# Fitting a minibinder to a DUF4913 protein

The surface this binder covers is a patch of helices and loops, where hydrophobic side chains lie among charged ones. It belongs to a DUF4913 domain-containing protein from Streptomycetaceae.

Target sequence: MSAGHGEGPTLDERVRRWEWFVSEVEEGFDTTWVWEYDQDIRCRDWLHDAWPILTERIRAHYQGELDALDDRFLAATAPIRPHGAGAVANPERWWRHRYPQRVSGTRREDHLPPTWSPTPAYVEL

Starting binder, 65 residues: SREEQARRIAISFLEWYVEDNESGEVSDEEMAEQIEAFAEAVGVDVEATPDNPDEAAEALLEALQ

Here is the predicted structure of the unmutated complex.
Amino acid sequence: MSAGHGEGPTLDERVRRWEWFVSEVEEGFDTTWVWEYDQDIRCRDWLHDAWPILTERIRAHYQGELDALDDRFLAATAPIRPHGAGAVANPERWWRHRYPQRVSGTRREDHLPPTWSPTPAYVEL
Amino acid sequence: SREEQARRIAISFLEWYVEDNESGEVSDEEMAEQIEAFAEAVGVDVEATPDNPDEAAEALLEALQ
Repeated sequence: MSAGHGEGPTLDERVRRWEWFVSEVEEGFDTTWVWEYDQDIRCRDWLHDAWPILTERIRAHYQGELDALDDRFLAATAPIRPHGAGAVANPERWWRHRYPQRVSGTRREDHLPPTWSPTPAYVEL
Repeated sequence: SREEQARRIAISFLEWYVEDNESGEVSDEEMAEQIEAFAEAVGVDVEATPDNPDEAAEALLEALQ
């Protein structure tokens, strides 16, 4: 059963999912779900991949909000340091190279991705 | 590939649109334009009409299955 019937195309659902994820990261990403982080961020991959195929009219409905959500995500995250010589794979997918600054829950640094360094600040929700 | 990516994007969009369609602020003309843009990106010949984009969406989705 699909949920989240919006007035717009499936794009709206992806924007709402990104908004939800950005909010979770701002509040303190729940480390219970740390190994789902990669899957949770796929809505933003979809938005990126779809953008050049969307018509300008449809892009115009969401551009301002997507830009604002991206700015919030950047403010709530820190860069993952590149390995070795410093070149970042797929630099256009900038969100993939960020990790939360604030986390919650009981998983500690030895159960977080090693690329999340320095260890995020633990907060109580 | 670029075409495989466009196919995956189109299927995801069209499944939502066909199953539970409500385009809100997007007019039928704008939707038909979008469906033709998807069809072009995936290399499928689909007739999209501004008057009834639902039929074009269903046809494109079936061609992509």

All structures and binding effects here are computed, and none has been checked by experiment. Each step is compared with the baseline, the best design so far. Residues are the binder's unless marked as the target's.

## The two contact helices

Ile9, on helix 1, rests against target Trp46, Asp49 and Ala50. Would swapping in Ile9Leu be an upgrade? No, it is a predicted downgrade, with no reliable placement on the target. Leucine is similarly hydrophobic, so the shape of isoleucine probably matters.

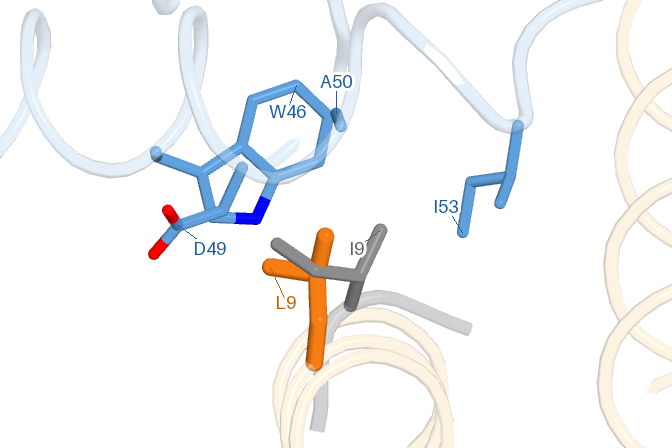
Ile9Leu beside target Trp46, Asp49, Ala50 and Ile53, with the old side chain gray, the new orange and the target blue. These views use one predicted model apiece and draw its polar contacts as dashes; the text follows the consensus of the predictions, so the two can differ.

Phe13 touches target Pro9, while Trp16 covers target Pro9, Thr10 and Glu13. Would Phe13Ile with Trp16Ala compromise the binder's hold? Yes, the modeled hold loosens and its geometry becomes uncertain. Two rings disappear together, so neither can be blamed alone.

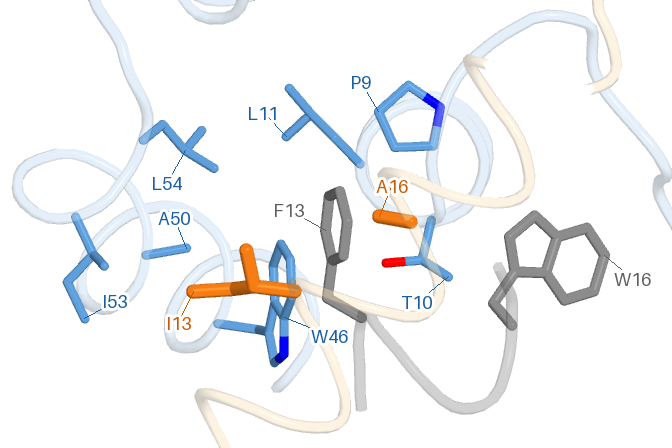
Phe13Ile and Trp16Ala near target Pro9, Thr10 and Trp46.

Ser23 grazes target Gly8, and Gln34 hydrogen-bonds to the backbone of target Ile53 and Thr55. Does Ser23His with Gln34Thr strengthen binding? No, predicted binding weakens, with no clear docking position. Threonine may be too short to reach that backbone, though the histidine could contribute.

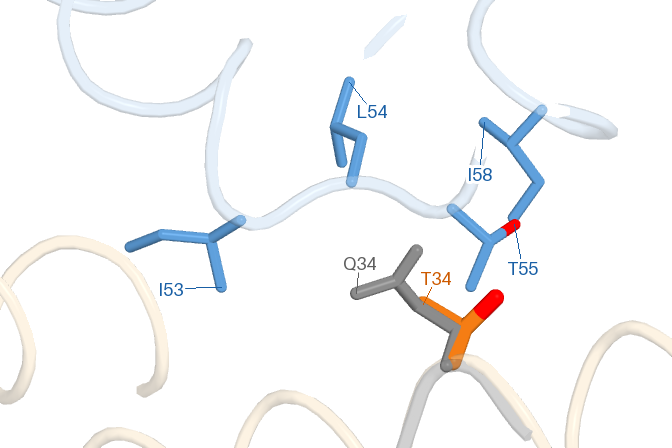
Gln34Thr beside target Ile53, Leu54, Thr55 and Ile58.

Phe38 leans on target Ile53. Does Phe38Tyr strengthen or weaken the complex? It weakens the modeled complex, leaving the contacts uncertain. The added hydroxyl may be costly to bury in hydrophobic surroundings.

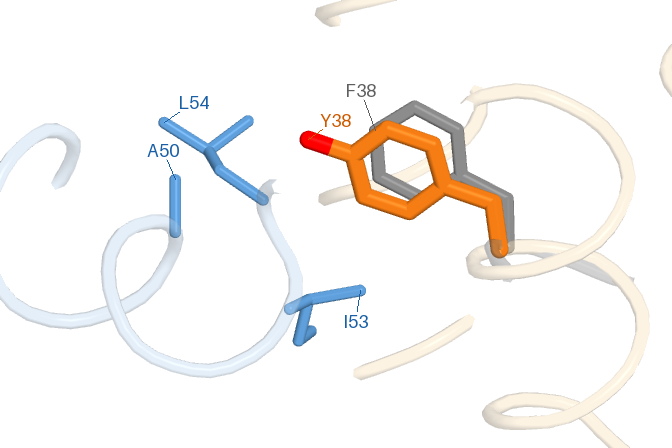
Phe38Tyr beside target Ala50, Ile53 and Leu54.

Ser12 hydrogen-bonds to target Arg14, and Glu25 skims target His61. What does Ser12Glu with Glu25Gly do to binding? It enhances predicted binding, and both changes enter the baseline. Glu12 forms a salt bridge with target Arg14 and lies against target Trp46, hydrogen-bonding to it, while Gly25 remains peripheral. Glutamate's reach and charge are a plausible explanation, but neither change is tested alone.

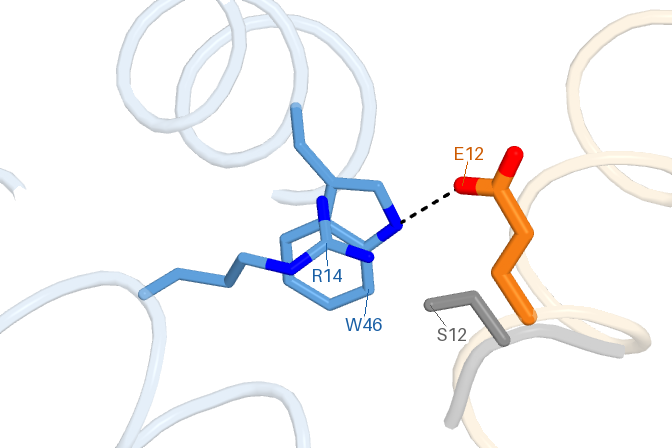
Ser12Glu with target Arg14 and Trp46.

Asp20 meets target Gly8, and Ala37 brushes target Ile53 and Thr55. Suppose Asp20Val and Ala37Glu go in: is that an upgrade? No, the prediction is more of a wash, so the baseline stays. Val20 loses steady contact, Glu37 reaches target Thr55 and Phe13 picks up target Thr10, perhaps an even trade.

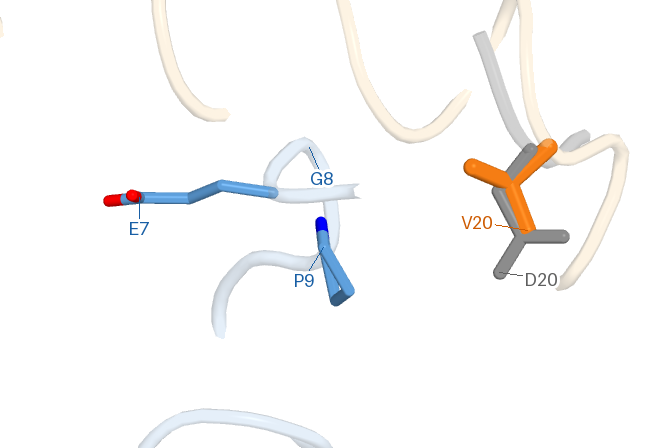
Asp20Val near target Glu7, Gly8 and Pro9.

Glu12 now engages target Arg14 and Trp46, while Ala37 still brushes target Ile53 and Thr55. Would Glu12Asp with Ala37Trp compromise the hold? Yes, severely in the model, which finds no dependable arrangement. Aspartate may fall short of its partners, tryptophan may crowd the interface, or both.

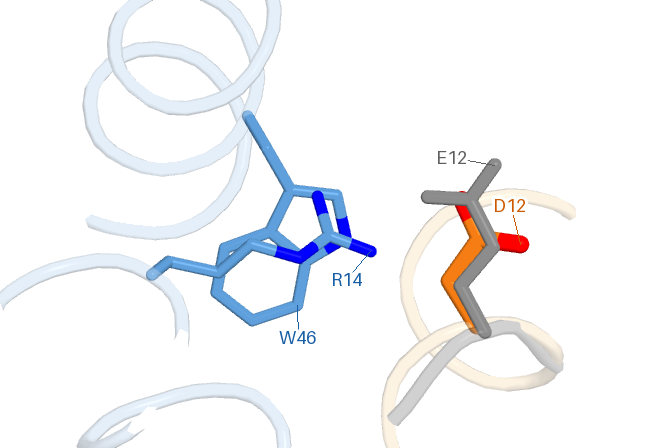
Glu12Asp with target Arg14 and Trp46.

## Helix 2 and the residues leading into it

Asp20 sits against target Gly8, and Gln34 supplements its hydrogen bonds by nestling among target Leu54, Thr55 and Ile58. Does Asp20Leu with Gln34Met strengthen the hold? No, computed binding is far weaker, with no trustworthy placement. Both positions lose polar groups, and this step cannot separate their effects.

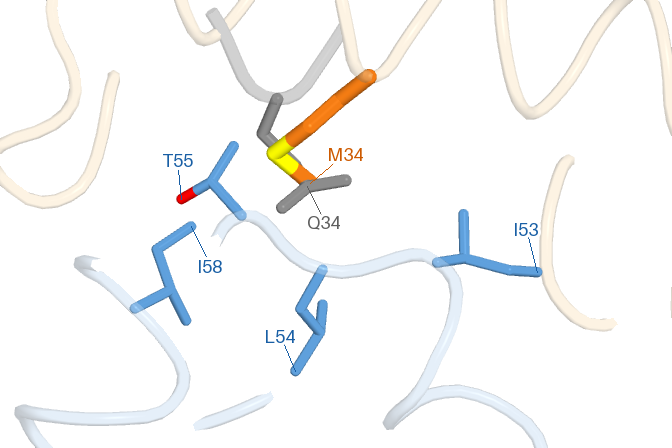
Gln34Met among target Ile53, Leu54, Thr55 and Ile58.

Does Gln34Met alone, replacing the amide bonded to target Ile53 and Thr55, strengthen or weaken the complex? It greatly weakens the predicted complex, again without a settled position. Methionine has similar length but cannot replace those hydrogen bonds, which suggests that they anchor helix 2.

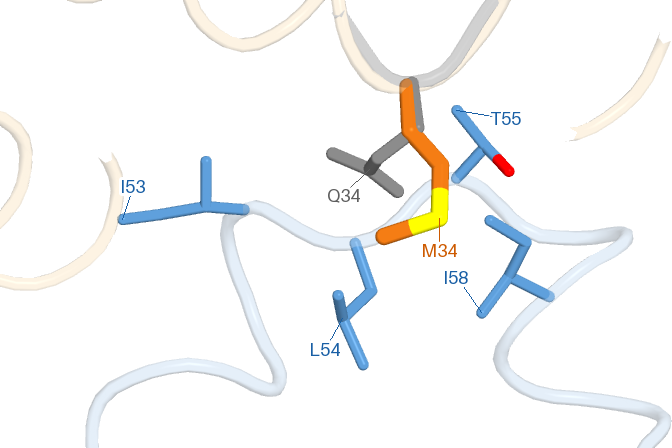
Gln34Met beside target Ile53, Leu54, Thr55 and Ile58.

Glu22 contacts target Pro9, while Glu30 makes a salt bridge to target Arg57 and a hydrogen bond to target His61. How does Glu22Leu with Glu30Asp affect binding? It impairs predicted binding, and the new contacts are unclear. The shorter acid may miss its partners, although Leu22 could also be responsible.

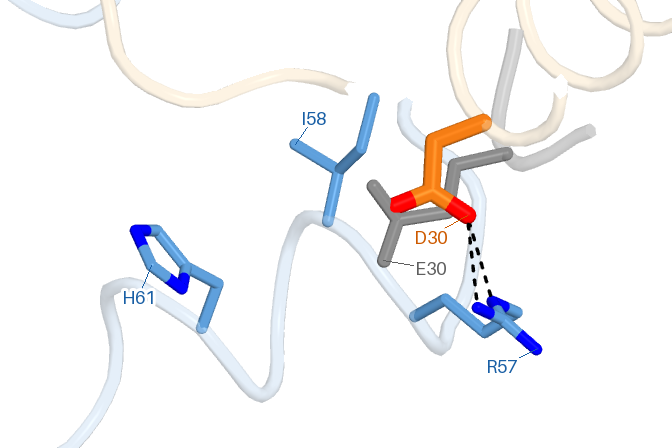
Glu30Asp near target Arg57, Ile58 and His61.

## Around the target's N-terminal loop and Arg57

In this baseline, Trp16 lies across target His5, Pro9 and Thr10. Would swapping in Trp16Pro be an upgrade? Yes, a large predicted upgrade, and it joins the baseline. Pro16 touches just target Thr10, while Glu29 gains packing against target Arg57. Proline usually disturbs helices, and these contacts hardly explain so large a gain. Possibly the target's loop settles better beside the compact ring.

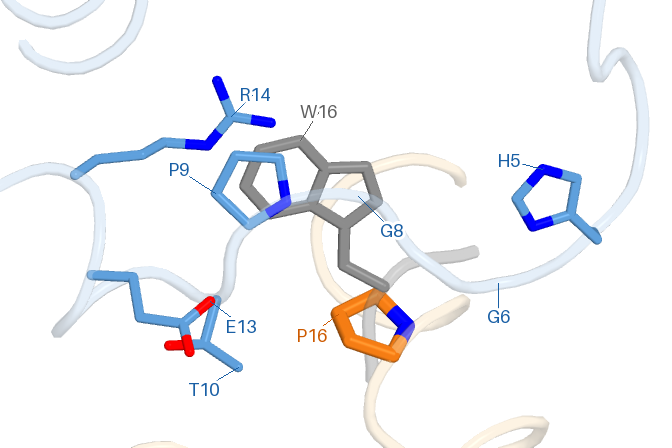
Trp16Pro near target His5, Pro9, Thr10 and Glu13.

Ala6 grazes target Ile53, and Glu29 forms a salt bridge with target Arg57. Would Ala6Ser with Glu29Lys compromise the hold? Unlikely; the predicted hold is about the same, and neither change is kept. Lys29 puts like charges together, and Gly24 loses its backbone hydrogen bond to target Tyr62. Glu30 settles against target Arg57, perhaps compensating.

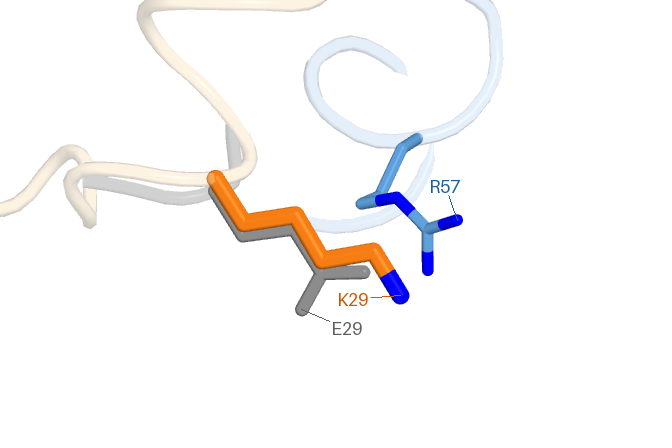
Glu29Lys beside target Arg57.

Phe13 now nestles among target Leu11, Trp46 and Leu54, whereas Glu36 has no lasting contact. Does Phe13Ile with Glu36Gln strengthen binding? No, modeled binding gets much weaker. Ile13 retains only target Trp46, so an underfilled hydrophobic patch is the likelier cause, though that change is not isolated.

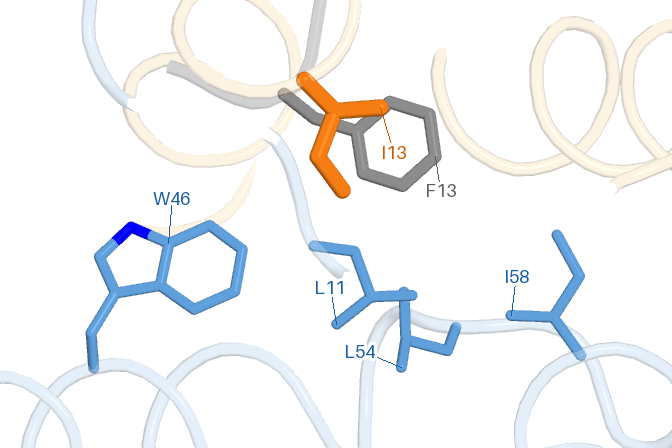
Phe13Ile among target Leu11, Trp46, Leu54 and Ile58.

Asp20 now only skims target Gly6 and Glu7. Does Asp20Lys strengthen or weaken the complex? It is predicted to do neither, and the baseline stands. Lys20 hydrogen-bonds to the backbone of target Gly8 and pairs with target Glu13. Pro16 gains target Pro9, but Glu29 loses packing against target Arg57. The new polar bonds may do little more than replace bonds to water.

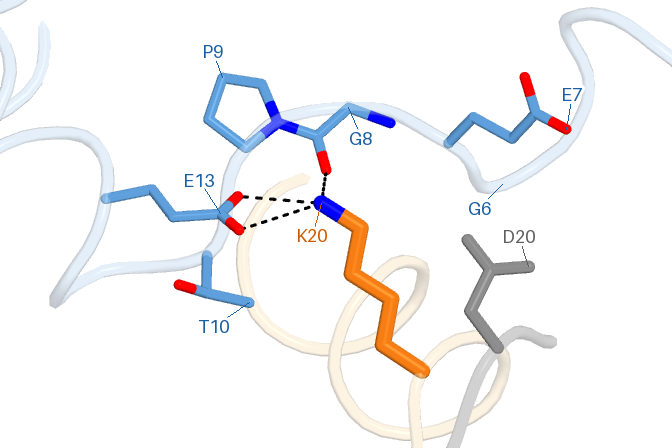
Asp20Lys near target Gly6, Glu7, Gly8 and Glu13.

## The connecting loop and its flanking helices

Glu29 pairs with target Arg57, and Glu30 rests on target Ile58. What does Glu29Pro with Glu30Arg do to binding? It sharply impairs predicted binding. Pro29 makes no steady contact, Arg30 reaches target His61 and Tyr62, and the binder shifts. Despite some new contacts, Glu12 loses its hydrogen bond to target Trp46 and Phe13 leaves target Leu54. Removing two acids near target Arg57 may unsettle the whole interface.

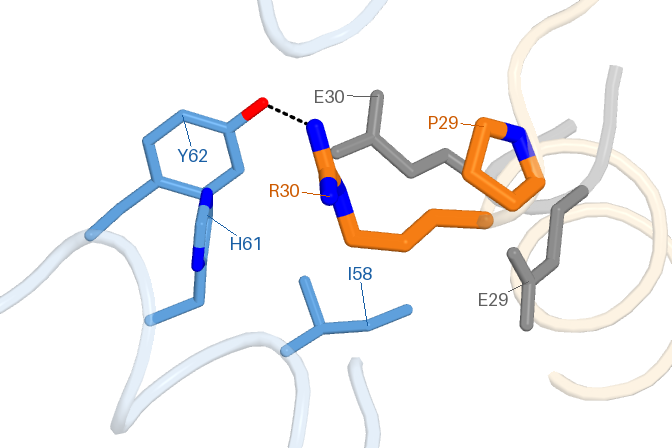
Glu29Pro and Glu30Arg near target Ile58, His61 and Tyr62, with the old binder overlaid on the new pose.

The backbone of Gly24 hydrogen-bonds to target Tyr62, while Ala41 has no regular partner. Would Gly24Ser with Ala41Glu be an upgrade? No, the model calls it a wash, and neither is kept. Ser24 only brushes target Asp12 and Tyr62, Glu41 stays unengaged, and Pro16 gains target Pro9. That loop hydrogen bond seems dispensable.

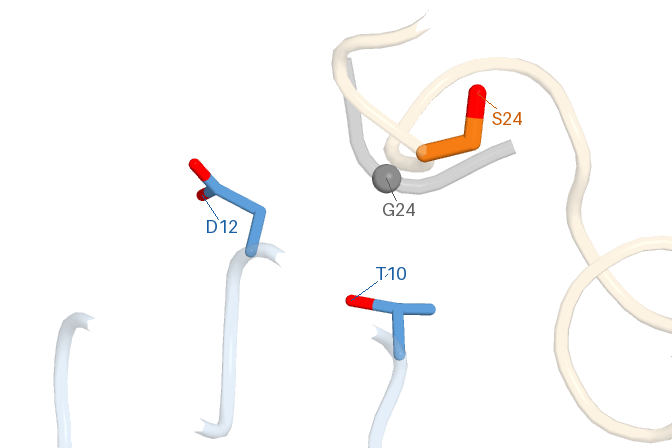
Gly24Ser near target Thr10 and Asp12.

Pro16 touches target Thr10, and Glu33 lies along target Arg57 in a salt bridge. Would Pro16Tyr with Glu33Ser compromise the hold? Yes, the expected loss is large. Tyr16 contacts target Thr10 and Glu13, Ser33 lacks the bridge, and the binder shifts, taking Phe13 off target Leu11 and Leu54. Either the added bulk or the missing charge could be responsible.

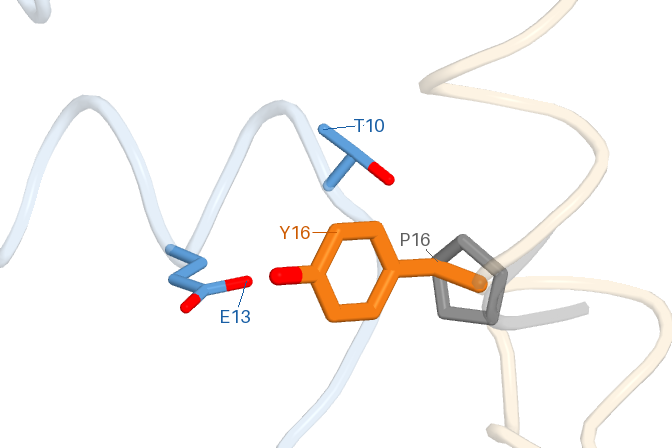
Pro16Tyr near target Thr10 and Glu13, with the old binder overlaid on the new pose.

Asp20 skims target Gly6 and Glu7, while the binder's Pro53, on helix 3, has no consistent contact. Does Asp20Lys with Pro53Val strengthen the hold? No, predicted binding stays roughly where it was, and so does the baseline. Lys20 again bonds to target Gly8 and Glu13, and Val53 appears to lie outside the interface.

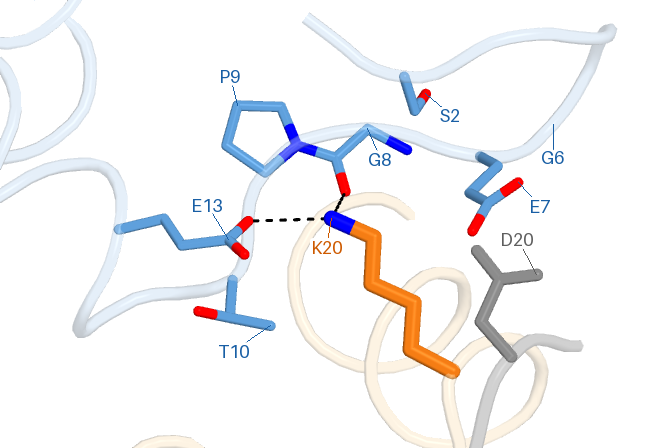
Asp20Lys beside target Gly8, Pro9, Thr10 and Glu13.

## The whole interface

The best design carries Ser12Glu, Trp16Pro and Glu25Gly, and is predicted to bind far better than the start, with a confidently modeled interface.

Final sequence: SREEQARRIAIEFLEPYVEDNESGGVSDEEMAEQIEAFAEAVGVDVEATPDNPDEAAEALLEALQ

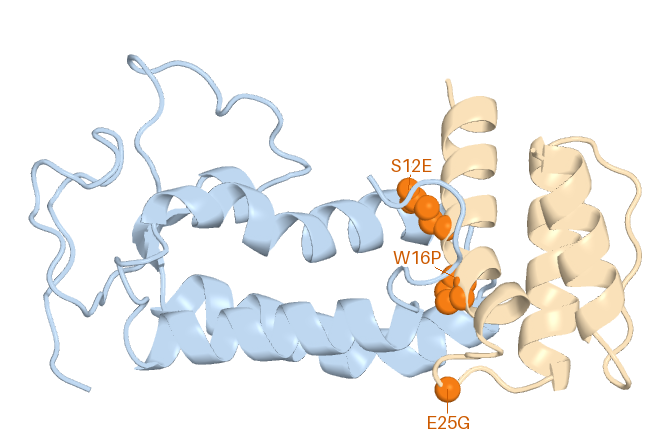
The final complex, with the target pale blue, the binder pale orange and side chains that differ from the start as orange spheres.

On helix 1, the predictions favor a β-branched Ile9 and an aromatic Phe13 against the hydrophobic surface around target Trp46. They also favor a compact proline at 16 and a long acid at 12, which in the final model keeps its hydrogen bond to target Trp46 but not its salt bridge to target Arg14.

On helix 2, they favor the Gln34 amide against the target's backbone, a nonpolar Phe38 ring on target Ile53, and acids at 29, 30 and 33 around target Arg57, although lysine is tolerated at 29. Extra polar bonds from position 20 bring no clear predicted benefit.

The models argue against leucine at 9, methionine at 34 and tyrosine at 38. With less certainty, because the changes come in pairs, they also discourage shrinking residues 12 or 13, placing a large aromatic ring at 16, or stripping the acids from around target Arg57.